# Side-chain swaps in an antibody Fv against a clostridial HMA domain-containing protein

The starting design was an antibody Fv modelled against a largely helical surface of an HMA domain-containing protein from Clostridia.

Target sequence: MKTYKCEEMMCEGCVNRIKKGLDGAGIKNTVDLSVKTVTIDGDKDCEAAAVEILDDLGFSAVEV

Starting design: VH: QVQLQQSGAEVMKPGASVKISCKGTGYKFTFDVIEWVKQRPGHGLERIGEIHTFTGKTNYNEKFRGKATFTADKSSKTAYMQLSSLTSEDSAVYYCARRDYRDYHLDYWGQGTSVTVSS VL: DVLMTQTPLSLPVSLGDQASISCRSSQSLLDMLGEDDLEWYLQKPGQSPKLLIYKGTIRASGVPDRFSGSGSGTDFTLKISRVEAEDLGVYYCFQSVSSNFTFGGGTKLEIK

A model of the two together, with the target as the first chain:
């Protein structure tokens, strides 16, 4: 389980885009707009895929 | 041109297992999701489940849990479905279909693989 | 599971007629983006299914504009303004809002 900071996450629209993308890839996730974080509940392959998906959606992912 | 090429028709005996392949070509998406669909003669379409080819994650329709097993080889962009303990109820055409991780619509379909289980 | 109910089960038409096919779901198909996760597929005789409409209303690439999708939430309609011989086959609606995606039972479009 890893948590990433996504500074580009500015509104509920961003949250919904992130959740739909990660859900669509079958990656368990929690998104918190108040602290701009995405938490991934999965193995190393899920974590790597999540980072690449966030980048593809326009969000940087910095491990916290 | 996106294409999904499935393996050829299979005639099987009850109790056997069969493995169907679905090879994707002509696309650059790195996070393909392959859906598997069953169609028995005189019946409609029935979703079996999906595999995310990059992570290996699977989601099965509960009706098919224990019947179908999905695997994938991401280097060759080939997904597989194994059907175990075959019965006459498994006689059907099986399709693979592809979606992007962002969208759930099945934009490309394989040609179908006929499986016949004869007693 | 989301129950998908299509009507009619069989729709005989003459070429050039308008056709209308209904799909109703037991739950709203609106997703977290406010979009309907509802698709229409056509399976022509002897062929695999092909995508016609996604998100309830958007035509897939190469689909003629005589096909239109409408509706939202739980009630959806596929219309064909002028039926051609190549439109014959079985039409399926498909929901992808729940974790177990489901097809409707199908509507066979056939010539009178």
């Amino acid at each position: 389980m890893k948590t990433y900071k996504c500074e580009e996450m500015m509104c509920e629209g961003c949250v919904n885009r992130i959740k739909k993308g990660l859900d669509g890839a079958g990656i368990k996730n929690t998104v918190d707009l108040s602290v701009k974080t995405v938490t991934i509940d999965g193995d190393k392959d899920c974590e790597a895929a999540a980072v690449e998906i966030l980048d593809d959606l326009g969000f940087s992912a910095v491990e916290v | 041109q996106v294409q999904l090429q499935q393996s050829g028709a299979e005639v099987m005996k009850p109790g056997a297992s069969v493995k169907i392949s679905c090879k994707g070509t002509g696309y650059k998406f790195t996070f393909d999701v392959i859906e598997w669909v069953k169609q028995r003669p005189g019946h409609g379409l029935e979703r079996i489940g999906e595999i995310h080819t990059f992570t290996g994650k699977t989601n099965y329709n509960e009706k098919f849990r224990g019947k179908a097993t999905f695997t994938a080889d991401k280097s060759s962009k080939t997904a597989y479905m194994q059907l175990s303990s075959l019965t006459s109820e498994d006689s059907a055409v099986y399709y693979c279909a592809r979606r992007d991780y962002r969208d759930y619509h099945l934009d490309y379909w394989g040609q179908g693989t006929s499986v016949t289980v004869s007693s | 599971d989301v129950l998908m109910t299509q009507t009619p089960l069989s729709l005989p038409v003459s070429l050039g007629d308008q056709a209308s096919i209904s799909c109703r779901s037991s739950q709203s198909l609106l997703d977290m983006l406010g979009e309907d996760d509802l698709e229409w597929y056509l399976q022509k005789p002897g062929q695999s299914p092909k995508l016609l409409i996604y998100k309830g209303t958007i035509r897939a690439s190469g689909v003629p504009d005589r096909f239109s999708g409408s509706g939202s939430g739980t009630d959806f309609t596929l219309k064909i303004s002028r039926v051609e011989a190549e439109d014959l086959g079985v039409y399926y609606c498909f929901q992808s809002v729940s974790s177990n995606f489901t097809f409707g039972g199908g509507t066979k479009l056939e010539i009178k």

All structures and binding effects described here were predicted by computation, not measured. Numbering runs sequentially along each chain.

Heavy-chain Tyr101, in CDR-H3, lay against target Gly21, Ala25 and Ile53 and hydrogen-bonded to target Asp56. CDR-H1 and CDR-H2 covered target Ala25, Cys46, Ala49, Glu52 and Ile53. In CDR-L1, light-chain Asp31, Glu35 and Asp37 formed salt bridges with target Lys20.

## Heavy-chain Tyr101 to Asp

The Tyr101 to Asp mutant looked, in prediction, like a far worse binder than the starting design. It could not be placed reliably. The swap probably both removed the ring's packing and brought a negative charge near target Asp56.

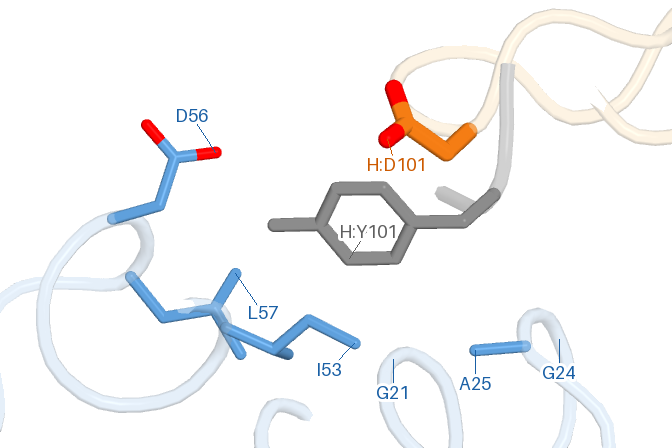
Heavy-chain Tyr101 (gray) to Asp (orange), overlaid on the earlier pose, with target Gly21, Ala25, Ile53 and Asp56 in blue. These views use one predicted model apiece and draw its polar contacts as dashes; the text follows the consensus of the predictions, so the two can differ.

## Heavy-chain His52 to Tyr

For His52 to Tyr, the direction of predicted binding was sharply upward. In CDR-H2, histidine had touched target Ala25, while tyrosine also reached Gly26 in the adjoining target loop. The larger ring plausibly covered these small residues better. This mutant became the working design.

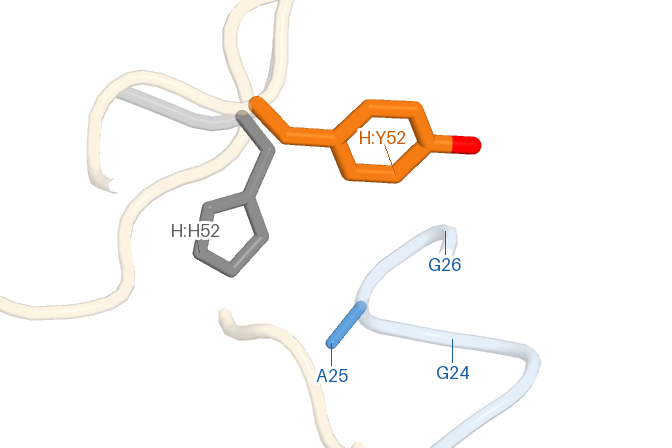
Heavy-chain His52 to Tyr, beside target Gly24, Ala25 and Gly26.

## Heavy-chain Tyr101 to Trp

The computed outcome of Tyr101 to Trp for target engagement was a loss. Tryptophan kept the old packing and added target Asp56 and Leu57, but the hydrogen bond to Asp56 disappeared, as did contact between heavy-chain Lys57 and target Cys46. Extra surface apparently did not compensate.

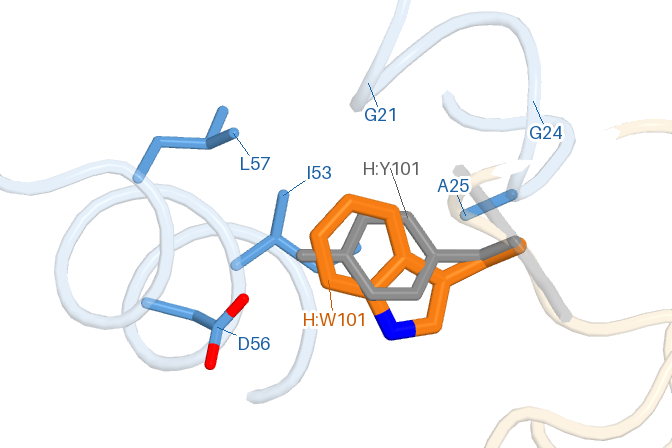
Heavy-chain Tyr101 to Trp, with target Ile53, Asp56 and Leu57.

## Light-chain Asp31 to Tyr

With Asp31 to Tyr applied, binding was expected to fall steeply. Aspartate had paired with target Lys20, a salt bridge that neutral tyrosine cannot make. No dependable pose emerged to support that explanation.

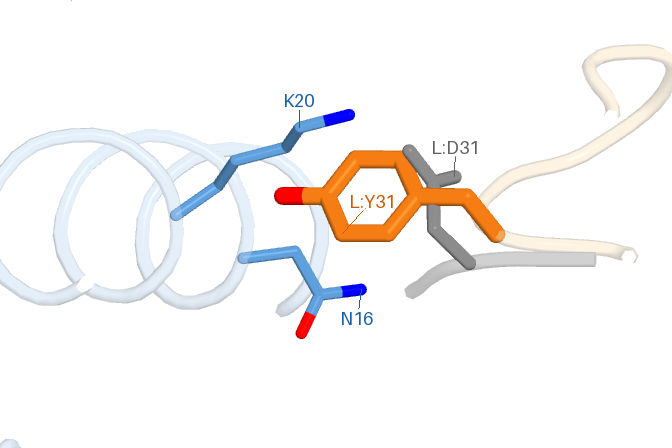
Light-chain Asp31 to Tyr, overlaid on the earlier pose, near target Asn16 and Lys20.

## Light-chain Asp37 to Lys

When Asp37 to Lys was introduced, modelled binding declined severely. The salt bridge to target Lys20 gave way to two neighbouring positive charges, which presumably repelled each other. Light-chain Met32 also lost its packing against target Lys19 and Lys20.

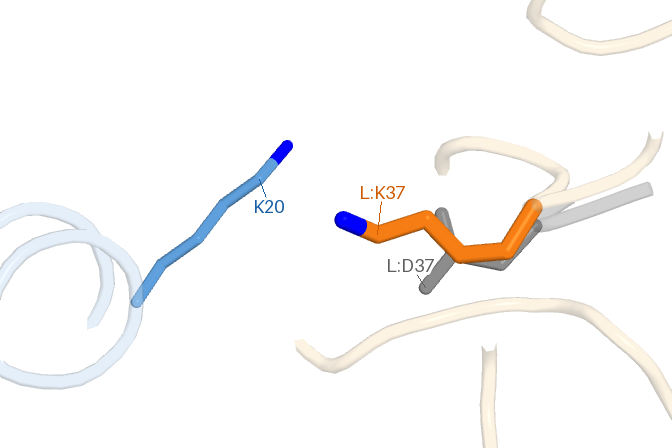
Light-chain Asp37 to Lys, beside target Lys20.

## Heavy-chain Arg99 to Val

Arg99 to Val seemed to leave predicted affinity lower. This CDR-H3 arginine had hydrogen-bonded to the backbone of target Gly24, whereas the short, nonpolar valine made no lasting contact. CDR-H1 and CDR-H2 contacts also shifted, so the missing bond may have been only part of the cause.

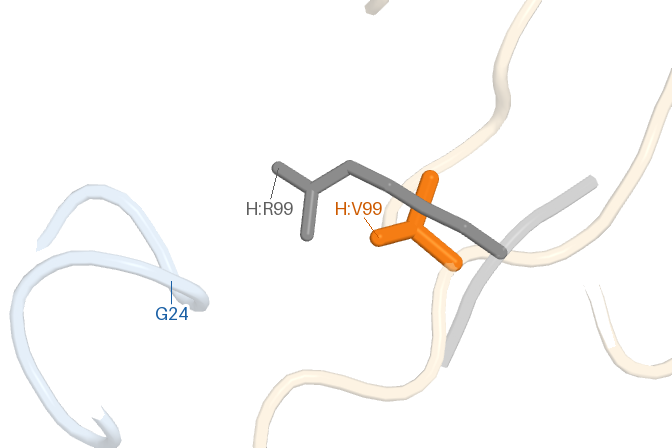
Heavy-chain Arg99 to Val, near target Gly24.

## Heavy-chain Tyr101 to Val

The Tyr101 to Val mutant was modelled as a much poorer binder than the working design. Its placement was uncertain, but valine was probably too short to span target Gly21, Ala25 and Ile53, and its side chain could not hydrogen-bond to target Asp56.

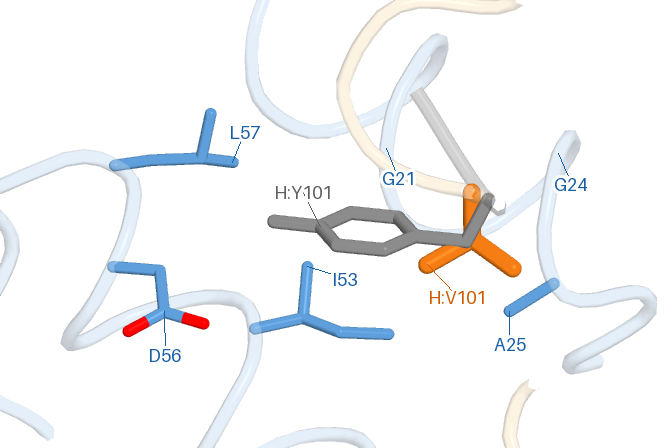
Heavy-chain Tyr101 to Val, with target Gly21, Ala25, Ile53 and Asp56.

## Light-chain Leu33 to Asn

Leu33 to Asn sent predicted binding steeply downward. This CDR-L1 leucine had rested against target Asn16, Arg17 and Lys20, and the mutant gave no trustworthy pose. Arginine and lysine have long hydrocarbon stems, which may have suited leucine better than a polar amide.

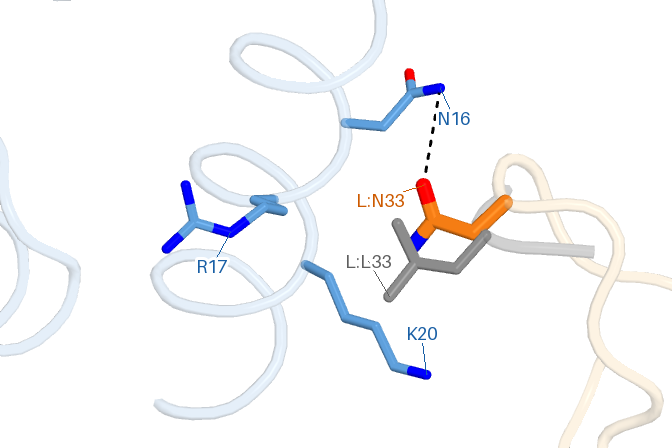
Light-chain Leu33 to Asn, with target Asn16, Arg17 and Lys20.

## Heavy-chain Phe54 to Leu

The predicted result of Phe54 to Leu was improved engagement. In CDR-H2, phenylalanine had contacted target Ala25 and Ala49, while leucine settled among target Ile27, Asp45, Cys46 and Ala49. Heavy-chain Lys28 and framework Lys74 gained salt bridges to target Glu52 and Asp45, respectively, although some contacts lapsed, including the heavy-chain Arg99 hydrogen bond. The smaller, branched side chain may have let the Fv seat differently. The swap was carried forward.

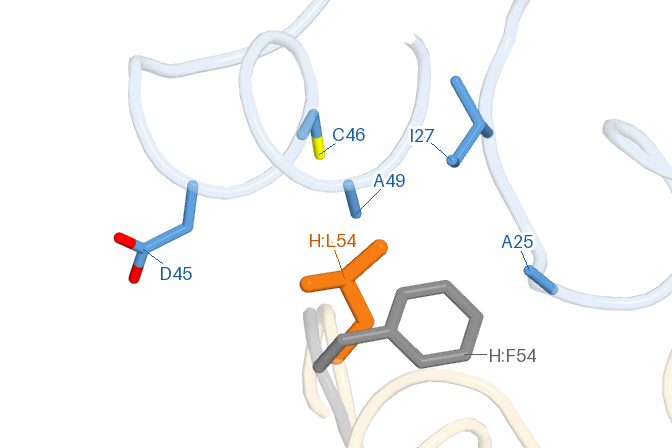
Heavy-chain Phe54 to Leu, with the old binder overlaid on the new pose, among target Ile27, Asp45, Cys46 and Ala49.

## Light-chain Met32 to Val

With Met32 to Val in place, binding was expected to stay roughly flat. Valine still touched target Asn16, though this CDR-L1 position lost its backbone hydrogen bond to that residue. Neither the bond nor methionine's length appeared essential. The working design kept methionine.

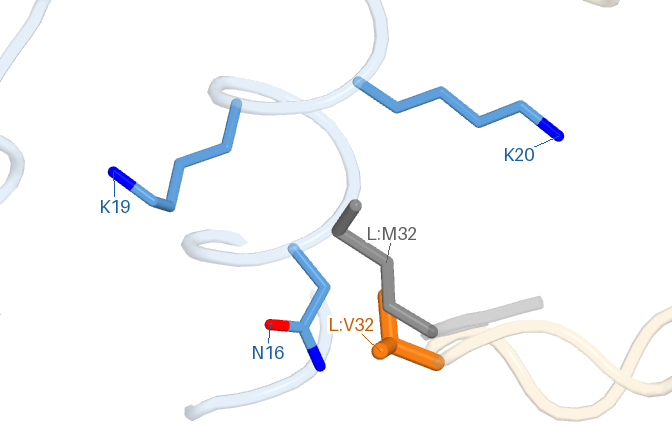
Light-chain Met32 to Val, near target Asn16, Lys19 and Lys20.

## Heavy-chain Tyr101 to Phe

When Tyr101 to Phe was introduced, computed binding dropped sharply. The ring retained most of its packing but no longer hydrogen-bonded to target Asp56, and heavy-chain Tyr104 lost its bond to the backbone of target Gly24. Since only the hydroxyl had been removed, that group appeared central to the position.

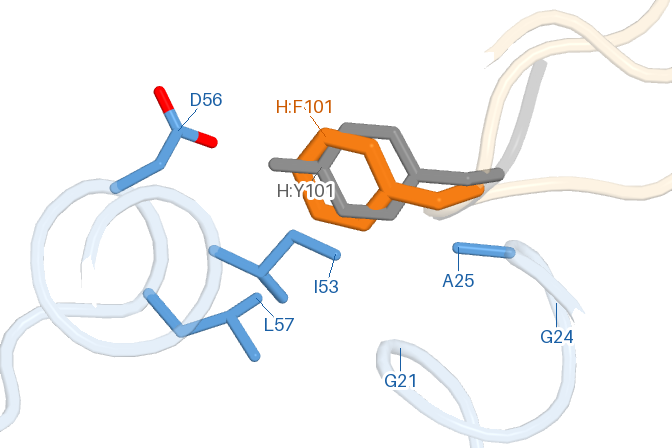
Heavy-chain Tyr101 to Phe, with target Gly24, Ile53 and Asp56.

## Heavy-chain Val33 to Ala

Val33 to Ala appeared to leave modelled affinity higher. This CDR-H1 valine had only grazed target Gly24, and alanine made no persistent contact. However, heavy-chain Tyr52 now packed against Gly24 and heavy-chain Arg99 regained its bond there, while heavy-chain Arg102 lost its salt bridge to target Asp56. Trimming the side chain perhaps made room for its neighbours. The swap joined the working design.

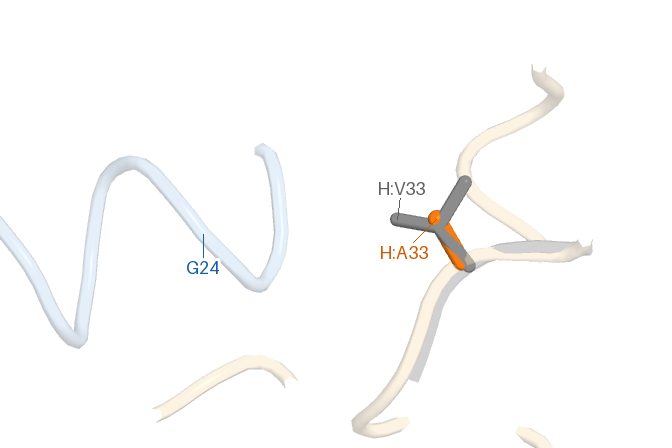
Heavy-chain Val33 to Ala, near target Gly24.

## Heavy-chain Tyr101 to Thr

In prediction, the Tyr101 to Thr mutant looked far weaker than the working design. Threonine touched target Gly24 and Ala25 but gave up Gly21, Ile53 and Asp56. A hydroxyl seemed of little use without the ring's reach.

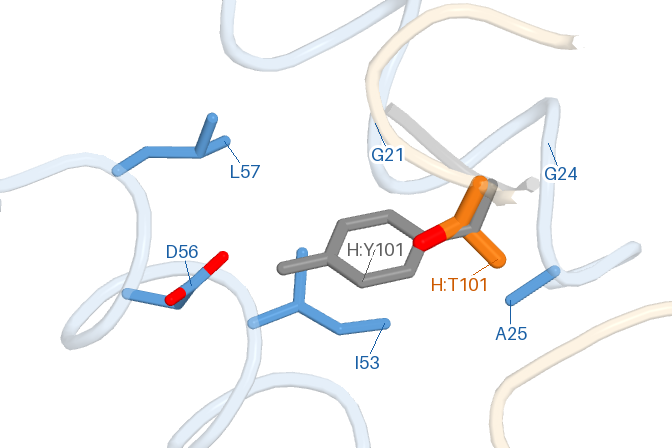
Heavy-chain Tyr101 to Thr, with target Gly24, Ala25, Ile53 and Asp56.

## Light-chain Asp37 to Gln

For Asp37 to Gln, predicted binding showed no clear movement. A hydrogen bond replaced the salt bridge to target Lys20, suggesting that a neutral acceptor sufficed here. Aspartate was retained.

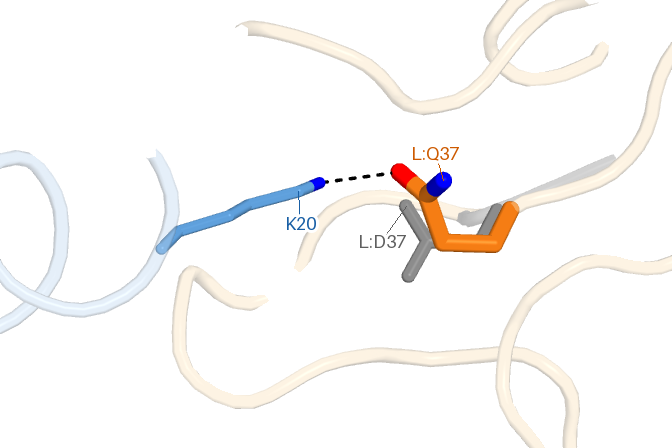
Light-chain Asp37 to Gln, beside target Lys20.

## Heavy-chain Arg102 to Ile

The modelled outcome of Arg102 to Ile was a loss of engagement. From CDR-H3, arginine had hydrogen-bonded to the backbone of target Asp56 and leaned on target Leu57. Isoleucine merely brushed target Lys20, probably lacking the length and donor groups for the old contacts.

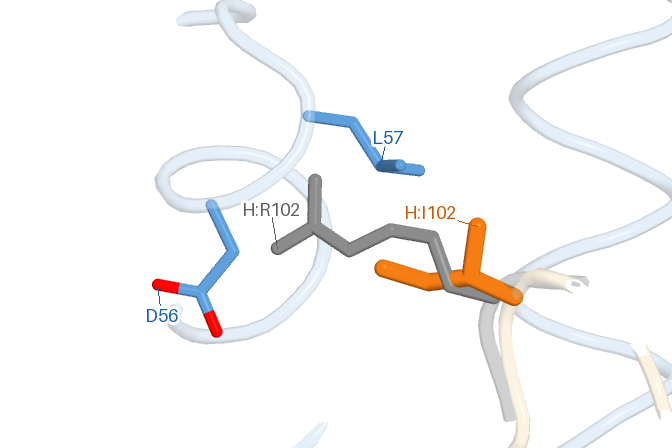
Heavy-chain Arg102 to Ile, with target Asp56 and Leu57.

## Heavy-chain Tyr101 to Ile

With Tyr101 to Ile applied, binding was predicted to fall a long way. Isoleucine preserved packing against target Gly24, Ala25 and Ile53 but lost Gly21 and the bond to Asp56, and heavy-chain Leu54 withdrew from target Ile27 and Cys46. Hydrophobic contact alone again seemed insufficient.

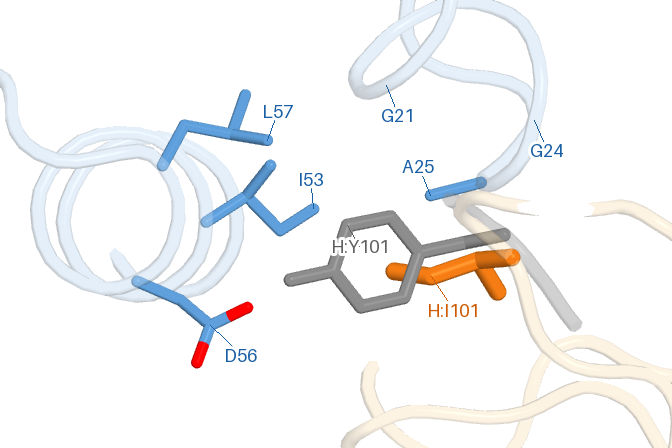
Heavy-chain Tyr101 to Ile, with target Gly21, Ala25, Ile53 and Asp56.

## Heavy-chain Tyr104 to Leu

On introduction of Tyr104 to Leu, computed binding declined greatly. This CDR-H3 tyrosine had packed against target Lys20 and Gly24 and hydrogen-bonded to the backbone of both. Leucine kept only the Lys20 packing, and heavy-chain Arg99 also lost its bond to target Gly24. These backbone bonds likely helped anchor the loop.

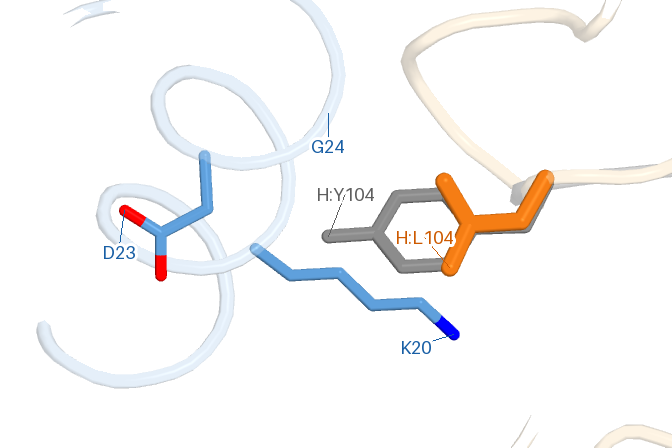
Heavy-chain Tyr104 to Leu, with target Lys20, Asp23 and Gly24.

## Light-chain Asp37 to Asn

Asp37 to Asn seemed to leave predicted affinity about where it was. Like glutamine, asparagine exchanged the salt bridge to target Lys20 for a hydrogen bond, again implying that negative charge was optional here. The swap was not adopted.

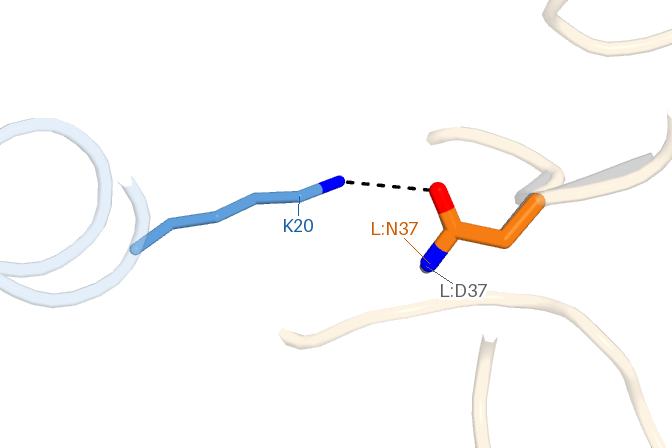
Light-chain Asp37 to Asn, beside target Lys20.

## Heavy-chain Val33 to Ala, His52 to Tyr and Phe54 to Leu together

The best design combined these three swaps. Its interface was modelled with confidence, and it was predicted to bind far better than the starting design.

Final design: VH: QVQLQQSGAEVMKPGASVKISCKGTGYKFTFDAIEWVKQRPGHGLERIGEIYTLTGKTNYNEKFRGKATFTADKSSKTAYMQLSSLTSEDSAVYYCARRDYRDYHLDYWGQGTSVTVSS VL: DVLMTQTPLSLPVSLGDQASISCRSSQSLLDMLGEDDLEWYLQKPGQSPKLLIYKGTIRASGVPDRFSGSGSGTDFTLKISRVEAEDLGVYYCFQSVSSNFTFGGGTKLEIK

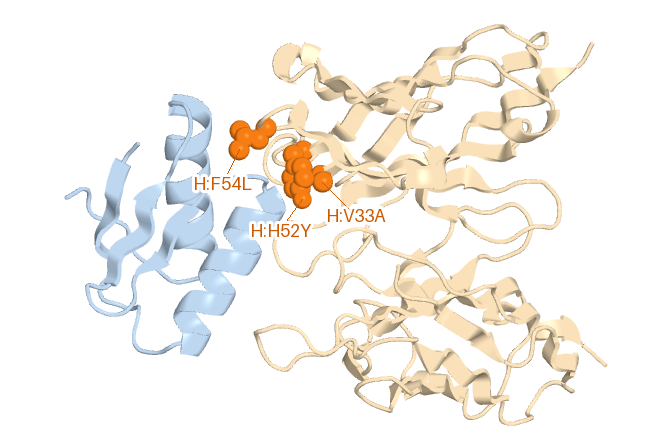
The final complex, with the target pale blue, the binder pale orange and the side chains changed from the start as orange spheres.

The predictions favored a CDR-H3 that combined packing with hydrogen bonds. Heavy-chain 101 needed tyrosine, apparently for both its ring over target Gly21, Ala25 and Ile53 and its hydroxyl at target Asp56. Every replacement tried was predicted to weaken binding, tryptophan less severely than the rest. Heavy-chain Tyr104, Arg99 and Arg102 bonded to the target backbone, and aliphatic substitutes there were disfavored.

Around target Lys20, the predictions favored aspartate at light-chain 31, leucine at light-chain 33, and an acid or amide at light-chain 37, where positive charge was best avoided. Light-chain 32 tolerated valine. The predicted gains lay in CDR-H1 and CDR-H2: a larger aromatic ring at heavy-chain 52 over target Gly24 to Gly26, a compact hydrophobic side chain at heavy-chain 54 beside target Ile27 and Cys46, and a small residue at heavy-chain 33 that seemed to leave its neighbours room.